The target was the uncharacterized protein YfcL from Escherichia coli.

Target sequence: MIAEFESRILALIDGMVDHASDDELFASGYLRGHLTLAIAELESGDDHSAQAVHTTVSQSLEKAIGAGELSPRDQALVTDMWENLFQQASQQ

Starting nanobody (VHH), numbered sequentially along the chain: QLQLVESGGGLVQAGGSMRLSCAASGTGDIFWAGWHRQAPGKQRELVAKIFEDFTSYDDSVKGRFTISRDNTKNTVYLQMNSLKVEDTAVYYCAASVLTDDFVLYWGQGTQVTVSS

Backbone model:
């Protein structure tokens, strides 16, 4: 279920809060916002797969990055965080 | 749709402080907000950003600059302390709203000049 997948990602994000730098906290909150938007978009459609979540979140991040919302270093941080969270949530 | 109006720029001596304001008007709540700057002969760089209660800064301004927002006034602020000559630039406010698919709105910029 897409909701269970979202919950796993959100739990992983919550687990990093106590040890995260300020930049990592920003990245985690930013990513949570994009995930929430992606899930809402996908709930209105037919494809509820984990791959659809990955594609939609990644496209959403690409738009925001292309608009200039993140420095190059923060782009790398957010991108690496997203891929790691997606891999971990997919294994559970 | 947002319109952004910056204010608060000007001339300040090194070591001084200055507060920039960015008043947003229009429809939609700010999703992301940030301050960019462009020094003469340099590319525009993002120096501070805010999303919800999360803030993040370029290393060149960490500990000296603070971004904040007042949602009741739909305004974003940049408090700049311990200013250096290298902080001299045009400062641009930027913001996005949730309903506009991450379209980034820009202010016209405000000049900050730090004299030694």
């Amino acid at each position: 279920m897409i909701a269970e997948f979202e919950s796993r990602i959100l739990a992983l994000i919550d687990g990093m809060v106590d040890h995260a730098s300020d930049d990592e906290l920003f990245a985690s909150g930013y990513l949570r916002g994009h995930l929430t938007l992606a899930i809402a978009e996908l709930e209105s459609g037919d494809d509820h797969s984990a791959q659809a979540v990955h594609t939609t979140v990644s496209q959403s991040l690409e738009k925001a990055i292309g608009a200039g919302e993140l420095s190059p270093r923060d782009q790398a941080l957010v991108t690496d965080m997203w891929e790691n969270l997606f891999q971990q949530a997919s294994q559970q | 749709q947002l319109q952004l109006v910056e204010s608060g720029g000007g001339l300040v001596q090194a070591g001084g402080s200055m507060r920039l304001s960015c008043a947003a008007s229009g429809t939609g709540d700010i999703f992301w907000a940030g301050w960019h700057r462009q020094a003469p002969g340099k590319q525009r760089e993002l120096v501070a950003k805010i999303f919800e209660d999360f803030t993040s800064y370029d290393d060149s301004v960490k500990g000296r600059f603070t971004i904040s927002r007042d949602n009741t006034k739909n305004t974003v602020y940049l408090q700049m302390n311990s200013l250096k000559v290298e902080d001299t630039a045009v400062y641009y406010c930027a913001a996005s709203v949730l309903t506009d698919d991450f379209v980034l709105y820009w202010g016209q910029g405000t000049q900050v000049t730090v004299s030694s």

All structures and outcomes described here were computed, not measured.

## Variant 1: D101Q

With D101Q, the binder's predicted hold on the target was about unchanged. Asp101 in CDR3 had formed a salt bridge with target Lys63, whereas glutamine lay against target Leu37. That bridge was apparently dispensable, or the new contacts offset its loss. The starting design remained the current lead.

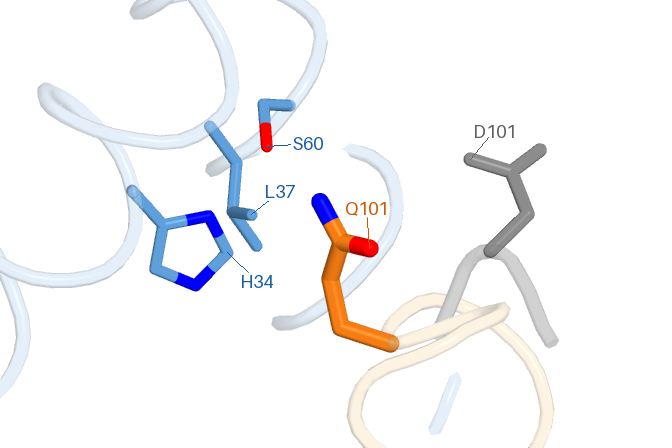
D101Q near target His34, Leu37 and Ser60, with the old binder laid onto the new pose (old side chain gray, new orange, target residues blue). The close-ups each come from a single predicted structure, whose polar contacts are dashed; the text follows the consensus of the predictions, so the two can differ.

## Variant 2: F54I and F102Y

The sequence containing F54I and F102Y was predicted to bind more loosely. In CDR2, Phe54 had covered target Leu25, Phe26 and Gly29, but isoleucine reached only Phe26. In CDR3, Tyr102 gained a hydrogen bond to target His34 while losing phenylalanine's contact with target Leu37. Reduced nonpolar contact at either site may have been responsible, and the pair was dropped.

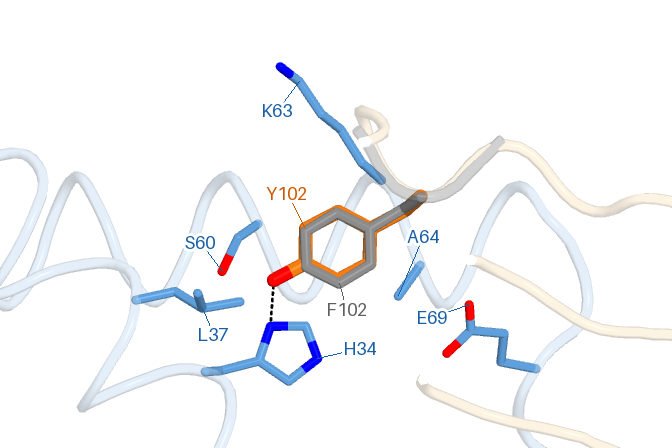
F102Y among target His34, Leu37, Ser60 and Ala64.

## Variant 3: F54I

The F54I variant probably bound worse, according to the prediction, and was set aside. Isoleucine still met target Leu25 and Phe26 but not Gly29. Glycine leaves a flat patch on a helix, which a ring may cover more easily than a branched side chain. Binder Trp32 also lost its hydrogen bond to the backbone of target Glu69.

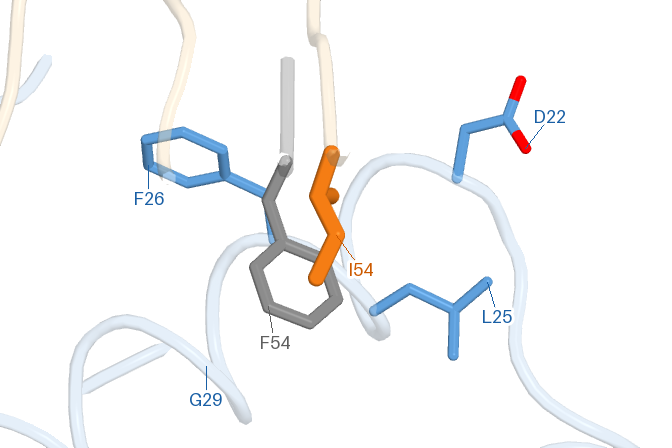
F54I beside target Asp22, Leu25, Phe26 and Gly29.

## Variant 4: S56H

Following S56H, the complex showed impaired binding in the model. Ser56 in CDR2 had hydrogen-bonded to target Asp23 and touched Phe26. Histidine kept these interactions and added a hydrogen bond to target Asp74, but binder Trp32 and Leu46 lost contact with target Tyr30 and Leu70, respectively. The larger residue may have unsettled the surrounding fit, and serine stayed.

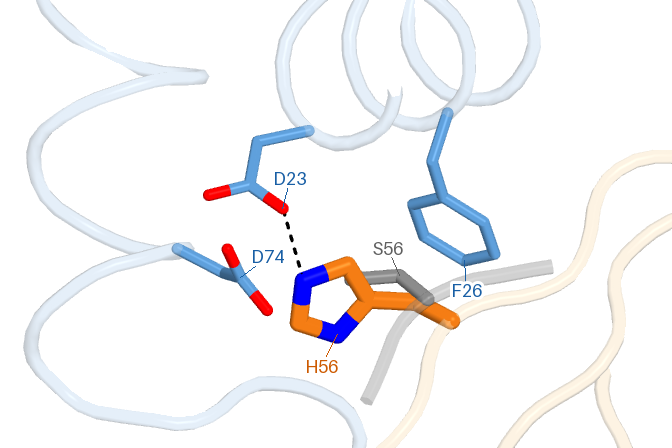
S56H with target Asp23, Phe26 and Asp74.

## Variant 5: T55I

T55I left the computed stability of the complex about the same. Threonine and isoleucine at this CDR2 position both only grazed target Asp22 and Phe26, so the added hydrophobic surface probably had little to rest against. The mutation was not carried forward.

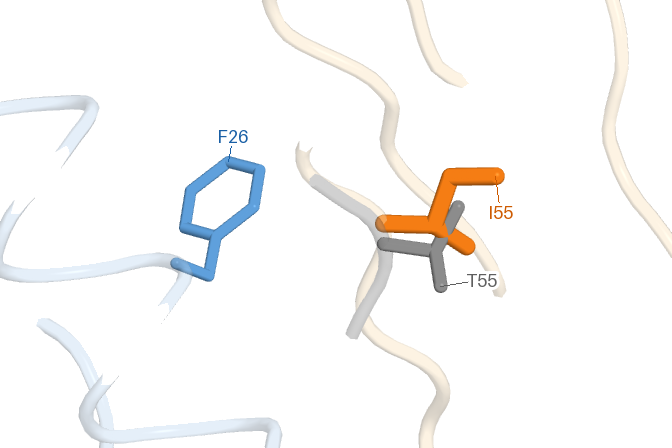
T55I near target Phe26.

## Variant 6: F54S and F102S

With F54S and F102S, the binder's modelled grip loosened. Ser54 touched only target Phe26, while Ser102 met target Lys63 in place of His34, Leu37, Ser60 and Ala64. Small polar side chains likely left exposed the surface that the rings had buried, though neither mutation's share could be separated. Neither was kept.

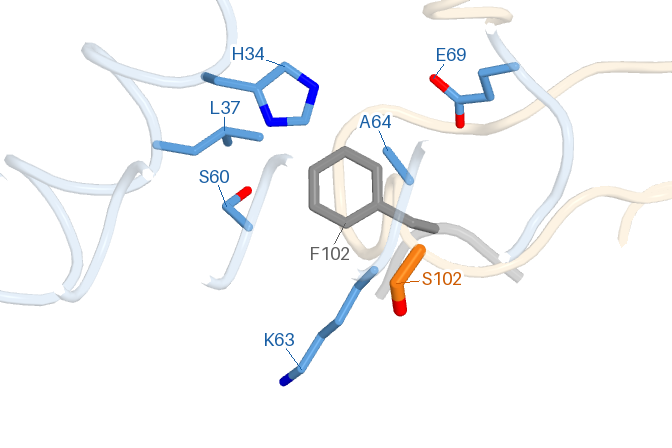
F102S among target His34, Leu37, Ser60, Lys63 and Ala64.

## Variant 7: F54I and F102L

The sequence containing F54I and F102L was predicted to bind more tightly and became the current lead. Ile54 rested on target Phe26 and Leu102 on target Leu37, while the backbone of binder Asp101 gained a hydrogen bond to target Lys63.

Because F54I alone had been unfavorable, the comparison pointed to F102L as the helpful change. Leucine touched less of the target than phenylalanine had, but it may have let CDR3 settle better while preserving a hydrophobic contact.

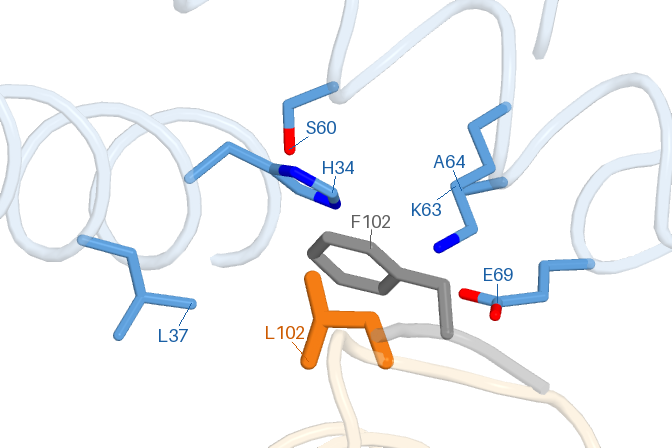
F102L among target His34, Leu37, Ser60 and Lys63.

## Variant 8: W32H

The W32H variant was expected to bind far worse than the current lead and was discarded. Trp32 in CDR1 had lain against target Tyr30 and Glu69 and hydrogen-bonded to the latter's backbone. The variant could not be placed reliably on the target, so its contacts were unknown. Histidine's smaller, more polar ring may have been a poor substitute for the indole.

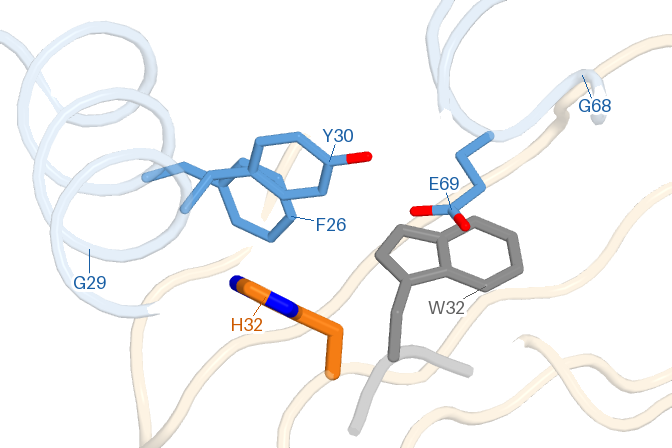
W32H with target Phe26, Tyr30, Gly68 and Glu69.

## Variant 9: W32Y and I54V

Following W32Y and I54V, predicted binding was severely impaired. Tyr32 preserved the hydrogen bond to the backbone of target Glu69 but did not reach Tyr30, and binder His36 lost its hydrogen bond to the backbone of target Gly68. Val54 touched target Leu25 and Phe26. The result was consistent with a need for tryptophan's broad ring, although valine could have contributed. Both mutations were dropped.

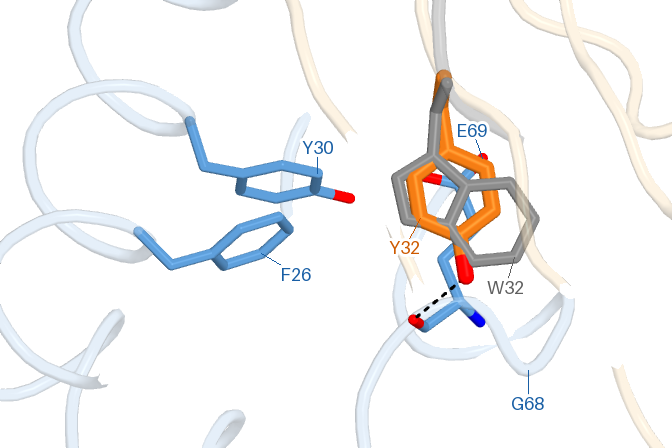
W32Y beside target Phe26, Tyr30, Gly68 and Glu69.

## Variant 10: D100P

D100P strongly destabilized the modelled complex, so the current lead stood. Asp100 in CDR3 had made no lasting target contact. Proline met target Leu37 and Glu41, and its backbone hydrogen-bonded to target Lys63. However, binder Phe31, Lys49 and Phe51 parted from target Leu37, Leu70 and Tyr30, respectively. Proline restricts the backbone, and the stiffer loop may have gained local contacts at the expense of the wider fit.

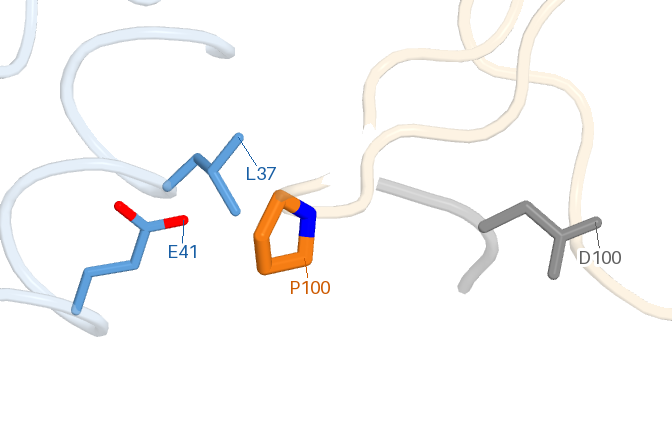
D100P near target Leu37 and Glu41, with the old binder laid onto the new pose.

## Variant 11: F51V

With F51V, the binder's predicted hold tightened. Valine in CDR2 kept phenylalanine's contacts with target Phe26, Gly29 and Tyr30, giving up Gly33, which binder Leu98 now reached. Binder Phe31 shifted from target His34 and Leu37 to Tyr30. A smaller hydrophobic residue may have let the loops sit more comfortably along this helix. This variant became the current lead.

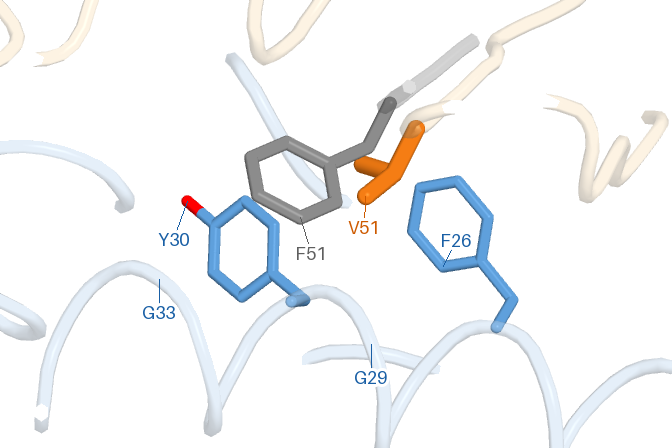
F51V against target Phe26, Gly29, Tyr30 and Gly33.

## Variant 12: K49Y and L102D

The sequence containing K49Y and L102D was computed to bind far more loosely and was rejected. Tyr49 in CDR2 replaced lysine's salt bridge to target Asp74 with hydrogen bonds to Ser71 and Asp74. Leu102 had touched target His34 and Leu37 in the current lead, whereas aspartate merely brushed target Lys63. Losing a charge pair and placing a carboxylate at a hydrophobic site could both have been costly.

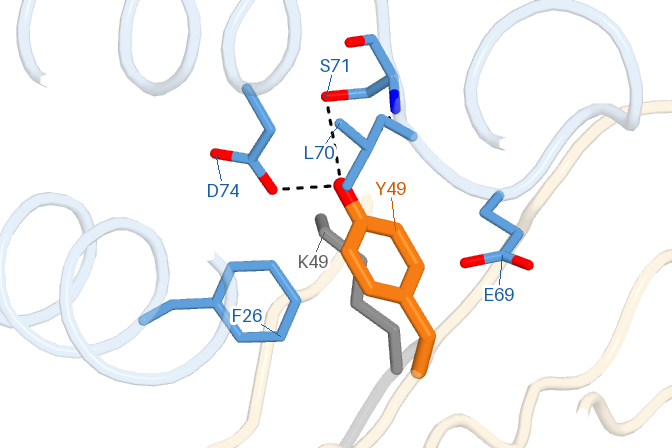
K49Y with target Phe26, Leu70, Ser71 and Asp74.

## Variant 13: D100P

The D100P variant, now built on Val51, was predicted to bind better and became the current lead. Where aspartate had no steady partner, proline again met target Leu37 and Glu41. This time the contacts of binder positions 49 and 51 survived, binder Leu98 regained target Leu37, and binder Asp101 no longer sat near the like charge of target Glu41.

Only F51V distinguished this sequence from variant 10, so proline's effect depended on position 51. Valine may have left room for the pose that the stiffer loop required.

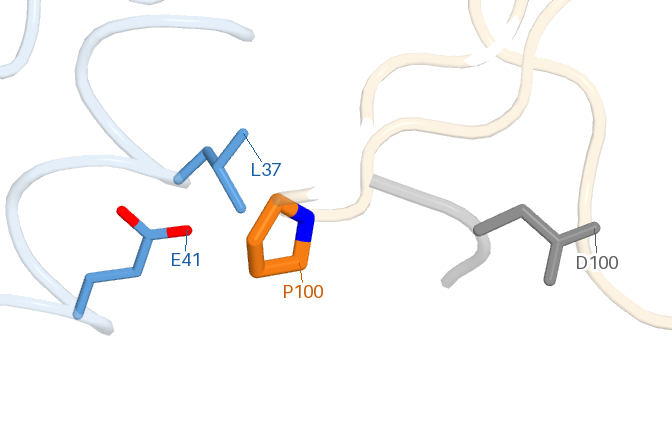
D100P beside target Leu37 and Glu41, with the old binder overlaid on the new pose.

## Variant 14: K49Y

Following K49Y alone, the complex showed weaker predicted binding, and lysine was retained. Tyrosine kept the contacts with target Phe26, Leu70 and Asp74 and hydrogen-bonded to Ser71 and Asp74. Yet lysine's salt bridge was gone, as was that between binder Asp59 and target Arg73. Neutral hydrogen bonds apparently did not make up for the lost charge pairing.

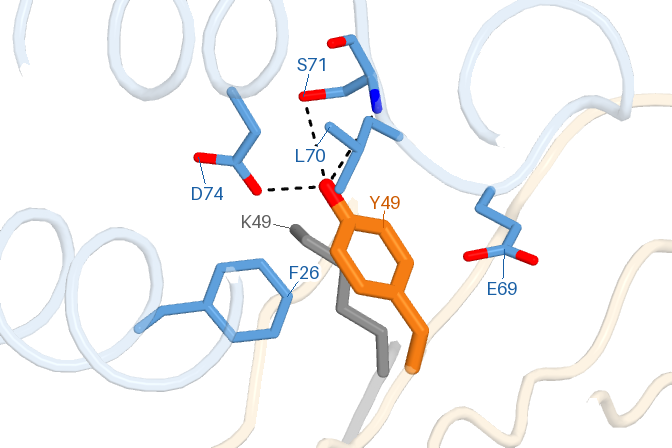
K49Y among target Phe26, Glu69, Leu70, Ser71 and Asp74.

## The final design

Variant 13, carrying F51V, F54I, D100P and F102L, was the best overall. It had a confidently modelled interface and was predicted to bind far better than the start.

Final sequence: QLQLVESGGGLVQAGGSMRLSCAASGTGDIFWAGWHRQAPGKQRELVAKIVEDITSYDDSVKGRFTISRDNTKNTVYLQMNSLKVEDTAVYYCAASVLTPDLVLYWGQGTQVTVSS

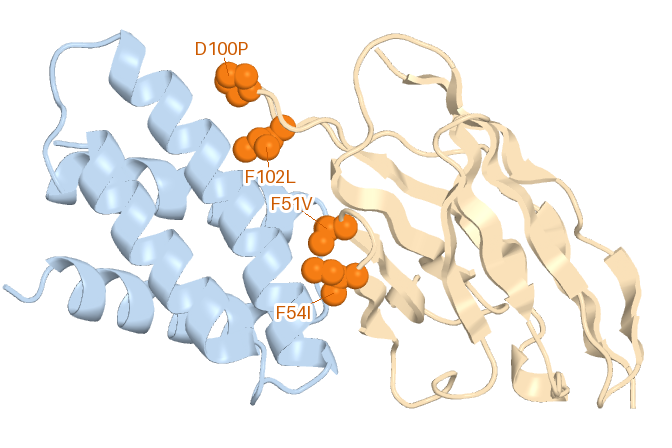
The final complex, with the target pale blue, the binder pale orange and side chains that differ from the start as orange spheres.

## What the predictions favored

The predictions favored a binder with tryptophan at position 32, spanning target Tyr30 and Glu69, and lysine at 49, pairing with target Asp74. Along the target helix running from Leu25 to Glu41, they favored compact nonpolar side chains on the binder: Val51, Leu102 and, once Val51 was present, Pro100. Binder Ile54 covered target Leu25 and Phe26, but it was carried along with Leu102 and was unfavorable alone.

The changes to avoid in the binder were smaller rings at 32, tyrosine at 49 and histidine in place of the small Ser56. Variants with polar or charged residues at 102 also fared worse, though always alongside another mutation. Added hydrogen bonds did not ensure better predicted binding, which appeared to depend more on preserving the charge pair at target Asp74 and on how well the loops fitted together.